Biochemist: The target is a DinB family protein from Alphaproteobacteria.

Target sequence: MITTDYCRVMARYTCWQNRSLVSAADSLDHSARWAERGAFFGSIARTFNHLLWDDALWLARFAGDERPEDHIEPLLDAPRDWETFKAVRHARDREIETWAVNLNEGDLTGEVGWYPAGGVERIAKDRALCIVHFFNHQTHHRGQIHAMLTAAGAVPDVTDLPMLERAG

Starting binder: DDDDDDDDDDRDVAEAEREMEDFIEEYGDKEMDAKDYRKASNFIISMAKFVAKHGNPELRELFKKAVKILER

Backbone model:
């Protein structure tokens, strides 16, 4: 289904795009980042926070941790401080890159299991599909952030995946 | 109810300072792998909630030092 090279490319893309959006959001003030804008999670900051927590949840699932945070309240409101968010987003991106670099092809097989929020029945899904979802989910919500940023007058980088070589 | 943050409220300022000093000592010069980044990030996010609630200047300065480790 996928290869470790796919994962490495997508991790690099994630880090580039997160830097792009964070840099664009850095040009706004605190009020503008938190302003209600009608997005699914409301604001730029809340959507960033959702991604921060959801990435951590998936990475814990891939690691097989028996204590993944499967209850995400109040993730939308934390971290509140922009400098803290930037630091933990950066560290999460380093986590993603390090994870991808260290994957072996055997790590892409089998299933990932977890308990859905409020559920007592464990579910299991194809591991490769969950990894694709992890990257796809990131791109989906980054699209929401991108839209809010451009509407607010901020200027993110280009988003085309084939341009990844230009980004570095 | 599980929406009560009793675990965070049980922590006092002195304990938070000790935890952050231990964090800085453990991670300050460490070559970080993925598991280290995950643990460090989760600690910082959890401590951010506590620091925001208490507002202590000394605690905030210590927190800034801890956060800076993640910026590497």
């Amino acid at each position: 289904m996928i290869t470790t090279d796919y994962c490495r490319v997508m991790a690099r893309y994630t880090c580039w795009q997160n830097r792009s959006l964070v840099s664009a959001a850095d040009s706004l003030d605190h009020s503008a980042r938190w302003a209600e804008r009608g997005a699914f999670f409301g604001s730029i900051a809340r959507t960033f926070n959702h991604l921060l927590w959801d990435d951590a949840l998936w990475l814990a699932r891939f690691a097989g941790d028996e204590r993944p945070e499967d209850h995400i309240e109040p993730l939308l409101d934390a971290p509140r401080d922009w400098e803290t968010f930037k630091a933990v987003r950066h560290a999460r991106d380093r986590e993603i890159e390090t994870w991808a670099v260290n994957l072996n092809e055997g790590d892409l097989t089998g299933e990932v299991g977890w308990y859905p929020a409020g559920g007592v029945e464990r579910i299991a899904k194809d591991r490769a599909l969950c990894i694709v979802h992890f990257f796809n989910h990131q791109t989906h919500h980054r699209g929401q952030i991108h839209a809010m940023l451009t509407a607010a007058g901020a200027v993110p980088d280009v988003t085309d995946l084939p341009m990844l070589e230009r980004a570095g | 109810d599980d929406d009560d943050d009793d675990d965070d409220d049980d922590r006092d300022v002195a304990e938070a300072e000790r935890e952050m000093e231990d964090f800085i000592e453990e991670y300050g010069d460490k070559e970080m792998d993925a598991k280290d980044y995950r643990k460090a990030s989760n600690f910082i996010i959890s401590m951010a909630k506590f620091v925001a609630k208490h507002g202590n200047p000394e605690l905030r300065e210590l927190f800034k030092k801890a956060v800076k480790i993640l910026e590497r």

Structural biologist: All structures and binding outcomes here are computed predictions, and none has been measured.

Biochemist: For the first step, should I expect the binder mutation D33N to bind better or worse?

Structural biologist: Worse, by the prediction, so the parent sequence, our best so far, stays. D33 sits in a loop and only grazes the target's T98, while N33 keeps no steady contact. The mutation removes a negative charge, but so faint a contact hardly explains the decline.

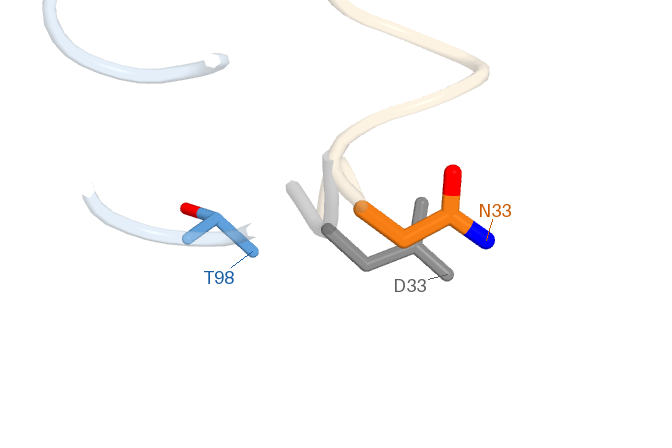
D33N beside target T98, with the old side chain gray, the new one orange and target residues blue. Throughout, dashed lines are the polar contacts of just the one model drawn; some don't hold up in repeat predictions, and the text doesn't count them.

Biochemist: What would you anticipate from A34V+S41T?

Structural biologist: A predicted improvement, and this becomes the parent sequence. Both lie in the binder's second helix. V34 rests on target T98 and W99, as alanine did. S41 only brushed target V88, A91 and R92, whereas T41 packs against V88. Binder R38 stops packing on target E95. The added methyl groups may fill the interface better, though neither mutation can be credited alone.

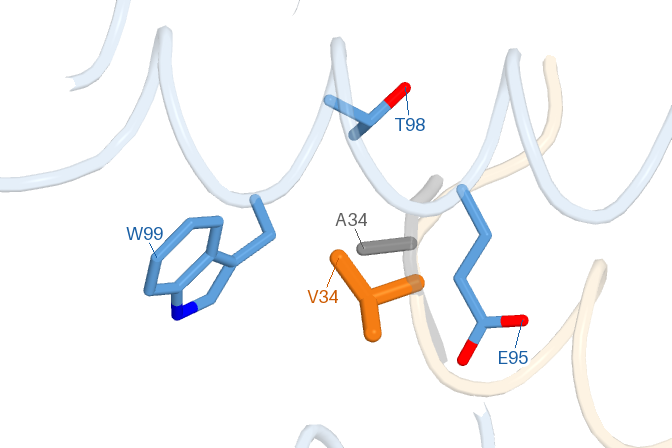
A34V with target E95, T98 and W99.

Biochemist: Is M32S+Y37W+R38K likely to hurt the interaction?

Structural biologist: Yes, badly in the prediction, so it is dropped. No reliable bound structure emerges. In the parent sequence, loop residue M32 has no steady contact, Y37 lies against target A91, R94 and E95 and hydrogen bonds to R94, and R38 forms salt bridges with target D65 and E95. Disturbing that polar network could be costly, but the mutations cannot be separated.

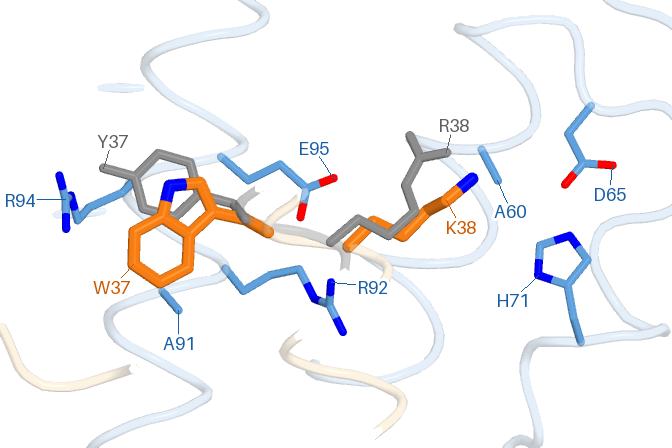
Y37W and R38K among target residues including D65, A91, R94 and E95.

Biochemist: Does binding get worse or better with I44V?

Structural biologist: Most likely neither, and the parent sequence stands. Either side chain packs from the second helix onto target V88, so isoleucine's extra carbon seems dispensable.

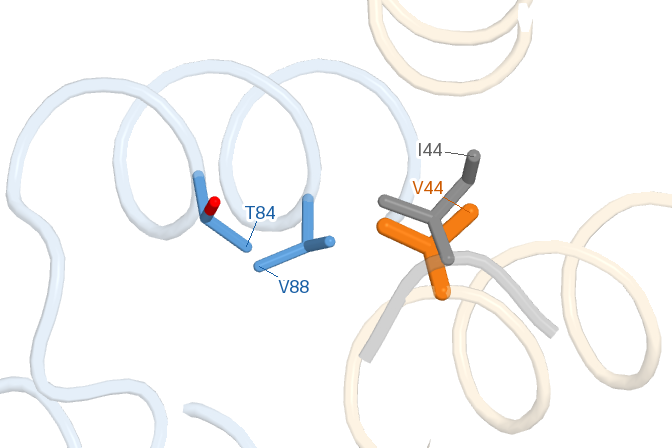
I44V with target T84 and V88.

Biochemist: I'm deciding whether to order I45Y. How does it compare with the parent sequence?

Structural biologist: Predicted binding drops sharply, so it is not kept. I45, in the second helix, sits against target W53 and V88. Tyrosine leaves them for L52, L75 and P79. Binder T41 gains packing on target R92, and binder F63 on target T84, without rescuing it. I infer that the ring is too large for the original hydrophobic site.

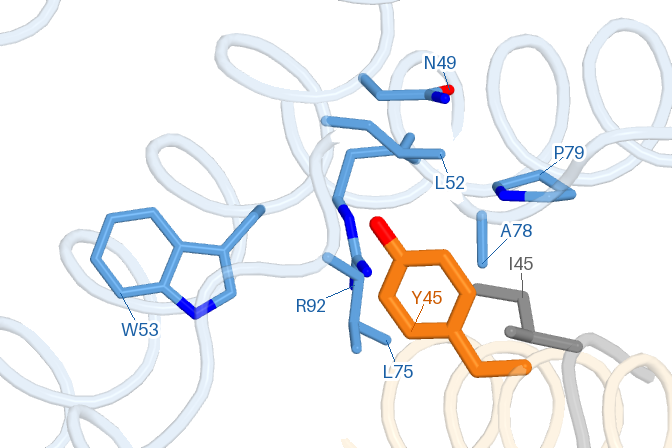
I45Y among target residues including L52, W53, L75 and P79.

Biochemist: And what outcome would you expect from I45V?

Structural biologist: A predicted improvement, giving a new parent sequence. Valine keeps target W53 and V88 and adds A78 and P79. A smaller side chain touching more of the target suggests that it lets the helix settle more snugly.

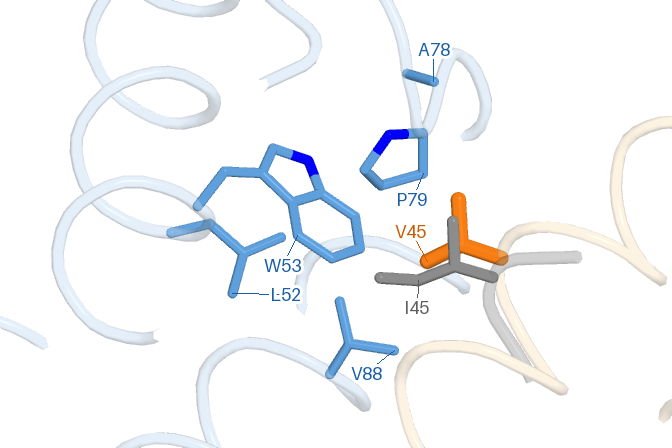
I45V with target L52, W53, A78, P79 and V88.

Biochemist: Would R38Y+E71N harm the interaction?

Structural biologist: Yes, the predicted loss is large, and we leave it behind. R38 now rests on target A60 and I72; tyrosine packs on H71 and I72 and hydrogen bonds to H71's backbone. Binder E71, in the third helix, packs on target A87 and makes a backbone hydrogen bond to H90, but lies near the like-charged E83. Asparagine removes that repulsion, packs on A87 and H90, and bonds to the backbone of A87 and A91. Meanwhile binder V34 loses target T98, so the new bonds may come at the expense of fit elsewhere.

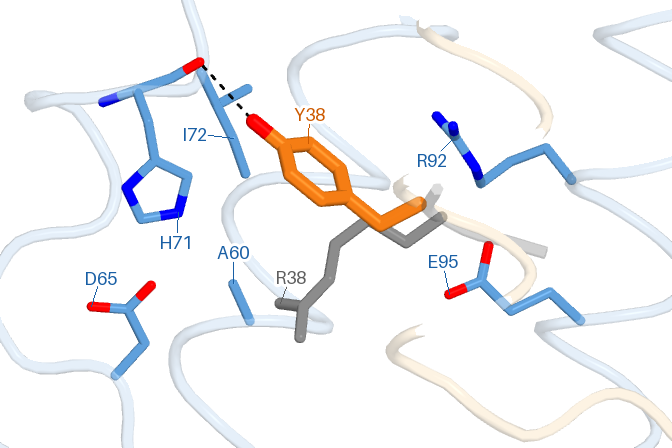
R38Y among target residues including A60, H71 and I72.

Biochemist: Which way does binding go with T41W+K49L+L70Y?

Structural biologist: Far worse, most likely, with no dependable pose, so it is discarded. Binder T41 packs on target V88 and hydrogen bonds to R92, K49 skims target L75 and A78, and L70, in the third helix, covers target A87, V88 and A91. Large rings on either side of V88 could crowd that surface, though that is only an inference.

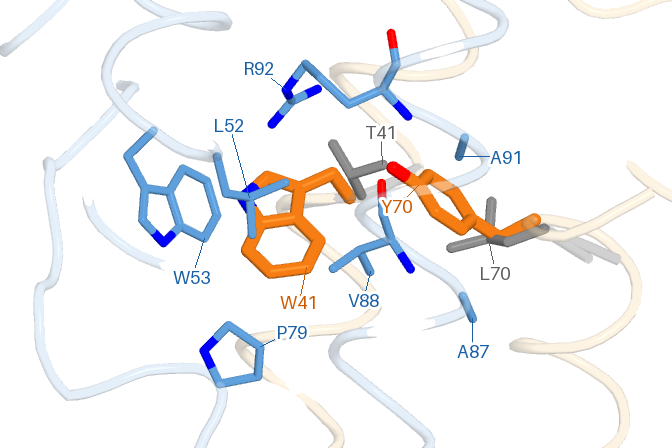
T41W and L70Y laid onto the earlier design's pose, near target A87, V88, A91 and R92.

Biochemist: Does R38K+V67L bind better or worse than the parent sequence?

Structural biologist: It is predicted to be about the same, so nothing is carried forward. Lysine gives up arginine's packing on target A60 and I72, only brushing A60, D65 and E95. In the third helix, V67 hardly reached target A87, while leucine packs on E83, T84 and A87. A loss and a gain may be cancelling.

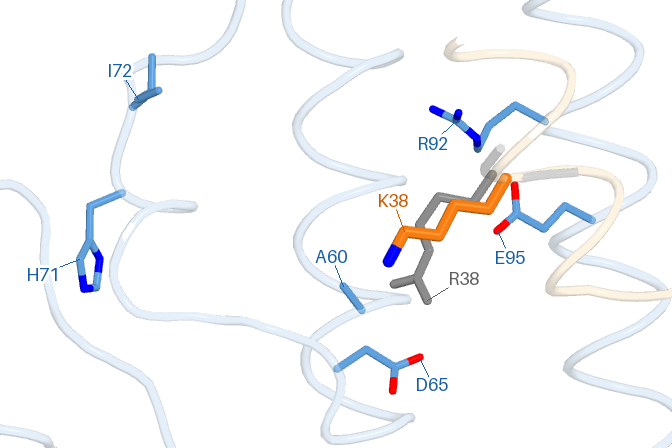
R38K among target residues including A60, D65, I72 and E95.

Biochemist: What do you anticipate for N42K?

Structural biologist: A predicted decline, so the parent sequence holds. N42, in the second helix, lightly touches target W53, H71 and I72. Lysine hydrogen bonds to H71's backbone, but that may not repay the cost of confining a flexible, charged side chain near hydrophobic residues.

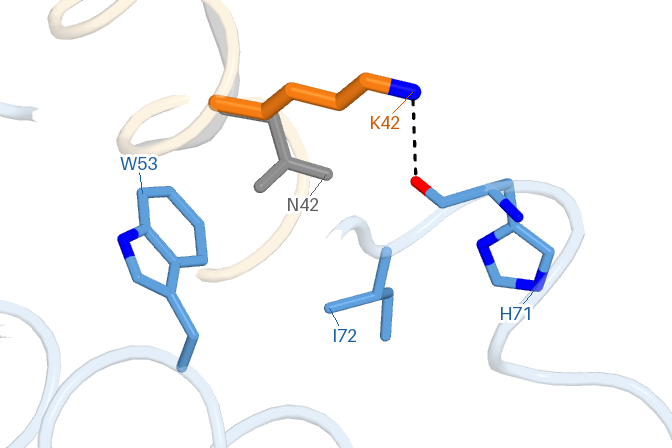
N42K with target W53, H71 and I72.

Biochemist: Is Y37W+T41V+F63M likely to hurt?

Structural biologist: Yes, it is predicted to weaken binding and is set aside. W37 lies on target A91, R94 and E95, as tyrosine did, and position 63, in the third helix, grazes target T84 either way. V41 packs on target V88 and A91 but lacks the hydroxyl for threonine's hydrogen bond to R92. That is a plausible cause, though not an isolated one.

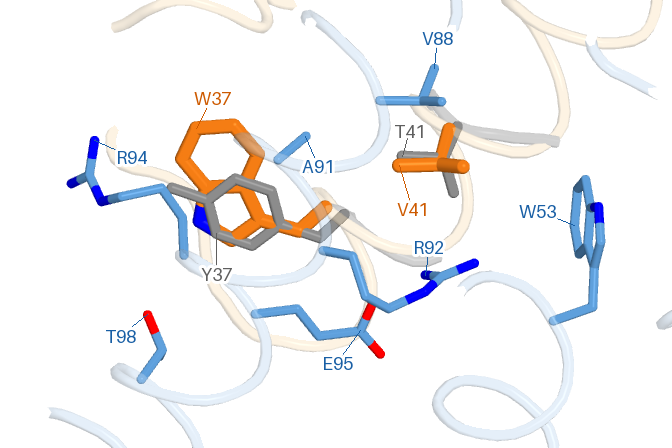
Y37W and T41V among target residues including V88, A91, R92, R94 and E95.

Biochemist: Is binding worse or better with E17I+V45I?

Structural biologist: Much worse, by the prediction, so we keep the parent sequence. Position 17, in the first helix, has no steady target contact either way. I45 holds target V88 and picks up L75, but loses W53, A78 and P79. Binder R38 gains packing on target E95 and binder K49 a salt bridge to target E73, while binder V34 loses E95 and binder E71 its bond to target H90. This fits the earlier preference for valine, although E17I may contribute.

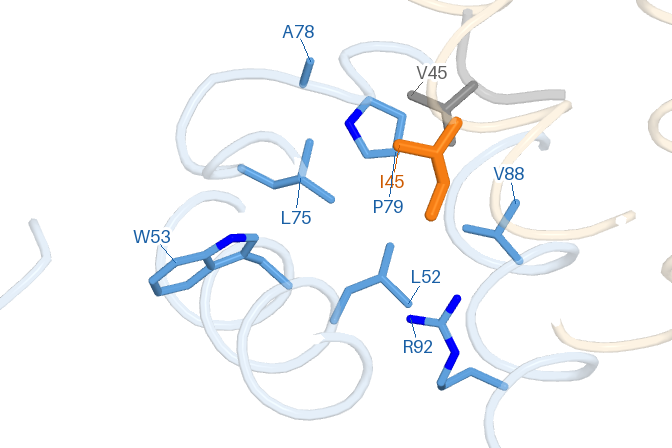
V45I among target residues including W53, L75, A78, P79 and V88.

Biochemist: If I order N42I+A48S+V67L, should it bind better or worse?

Structural biologist: Better, according to the prediction, and it becomes the parent sequence. I42 only skims target W53, H71 and I72, like asparagine. S48, in the second helix, packs on target T84, which alanine just grazed. L67 again reaches target E83, T84 and A87. Fuller coverage around T84 may explain the gain, but V67L brought no net benefit alongside R38K, so credit stays with the combination.

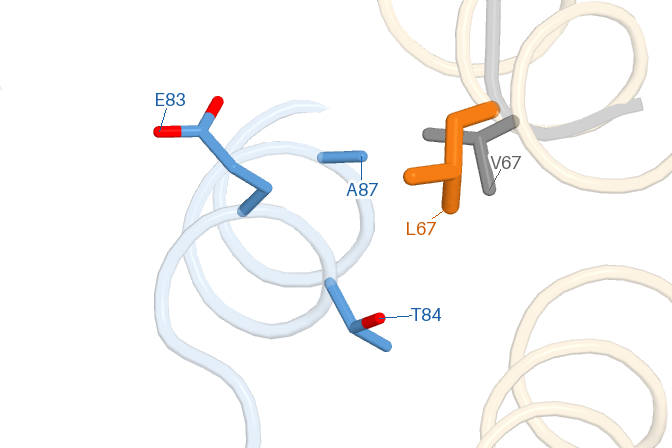
V67L with target E83, T84 and A87.

Biochemist: What would you expect from K49F+L67M?

Structural biologist: A steep predicted decline, so it goes no further. F49, in the second helix, packs on target A78, where lysine only brushed L75 and A78. M67 touches target E83, T84 and A87, just as leucine does. These contacts don't explain the loss.

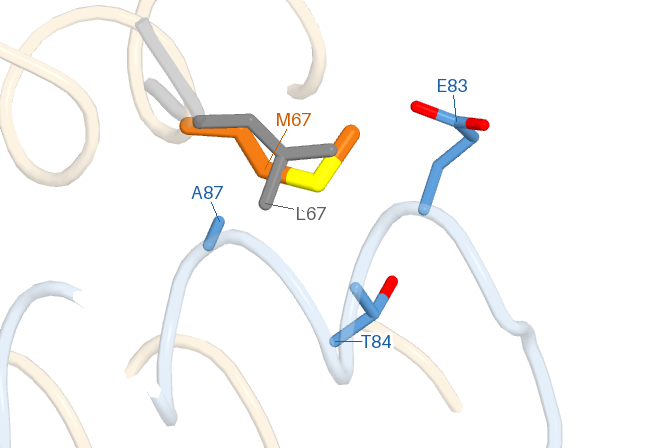
L67M with target E83, T84 and A87.

Biochemist: Could R38E+F63W damage the interaction?

Structural biologist: Yes, severely in the prediction, and it is not adopted. E38 keeps target I72 but loses A60, while W63 packs on target T84, which phenylalanine hardly touched. Placing a negative charge near the target's acidic D65 and E95 may be the problem, though the bulkier tryptophan could share the blame.

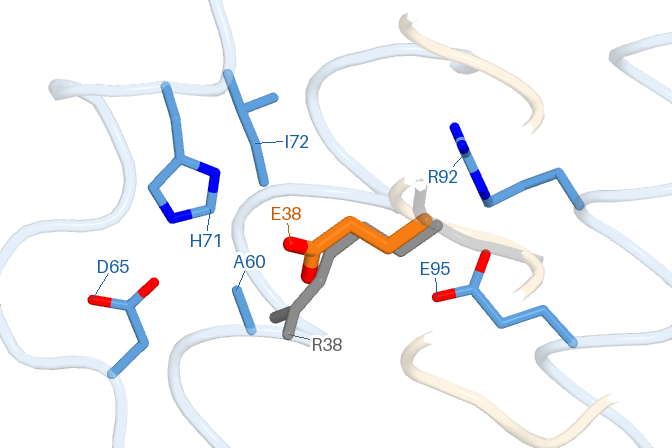
R38E among target residues including A60, D65, I72 and E95.

Biochemist: Does V34R+V45M+E71Y make binding worse or better?

Structural biologist: Far worse, most likely, and the parent sequence remains. No trustworthy complex is predicted. V34 had packed on target E95, T98 and W99, V45 on the patch around target W53, and binder E71 against target A87 and H90. Every replacement is larger, so crowding is plausible, but I cannot locate it.

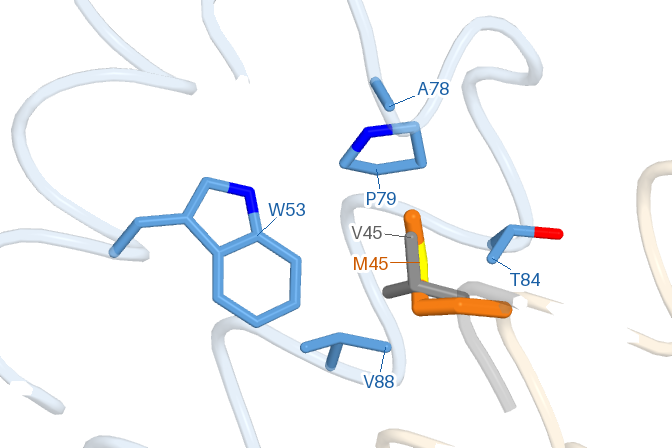
V45M with target W53, A78, P79, T84 and V88.

Biochemist: Would R38V+T41L+I44L bind better or worse than the parent sequence?

Structural biologist: Much worse is the prediction, again without a credible pose, so it is dropped. It replaces R38 against target A60 and I72, removes the hydroxyl that T41 offers target R92, and reshapes the contacts of T41 and I44 with target V88. Hydrophobicity alone seems insufficient here.

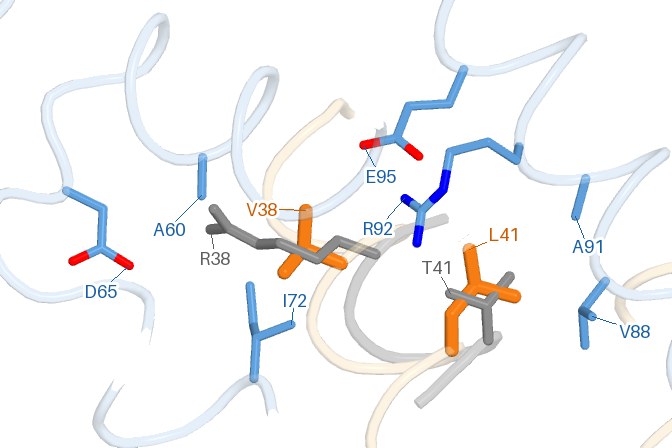
T41L and R38V among target residues including A60, I72, V88 and R92.

Biochemist: Which design is best overall?

Structural biologist: The one carrying A34V+S41T+N42I+I45V+A48S+V67L. It is predicted to bind far better than the start, with a confidently modelled interface.

Final binder: DDDDDDDDDDRDVAEAEREMEDFIEEYGDKEMDVKDYRKATIFIVSMSKFVAKHGNPELRELFKKALKILER

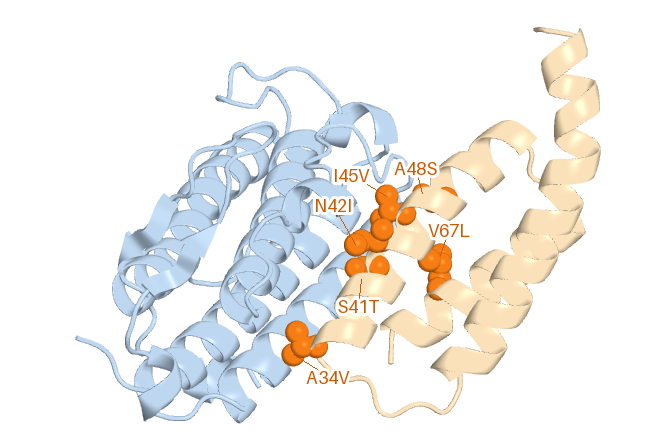
The whole final complex, with the target pale blue, the binder pale orange and side chains that differ from the start as orange spheres.

Biochemist: So what does this target want from a binder?

Structural biologist: The predictions favor compact, closely fitting side chains on the binder's second and third helices. The clearest preference is valine at 45, against target W53, A78, P79 and V88. Position 44 accepts isoleucine or valine on target V88, and threonine at 41 offers both packing there and a hydrogen bond to target R92.

With less certainty, they favor valine at 34 by target T98 and W99, tyrosine at 37 along target A91, R94 and E95, and arginine at 38 on target A60 and I72. Binder S48, L67 and L70 cover the target helix from E83 to A91, with binder E71 bonding to target H90.

They disfavor tyrosine or isoleucine at 45, lysine at 42 and asparagine at 33. Combinations that remove the hydroxyl at 41, put an acid at 38 or add large rings also fare poorly, and an extra hydrogen bond or salt bridge does not by itself promise better predicted binding.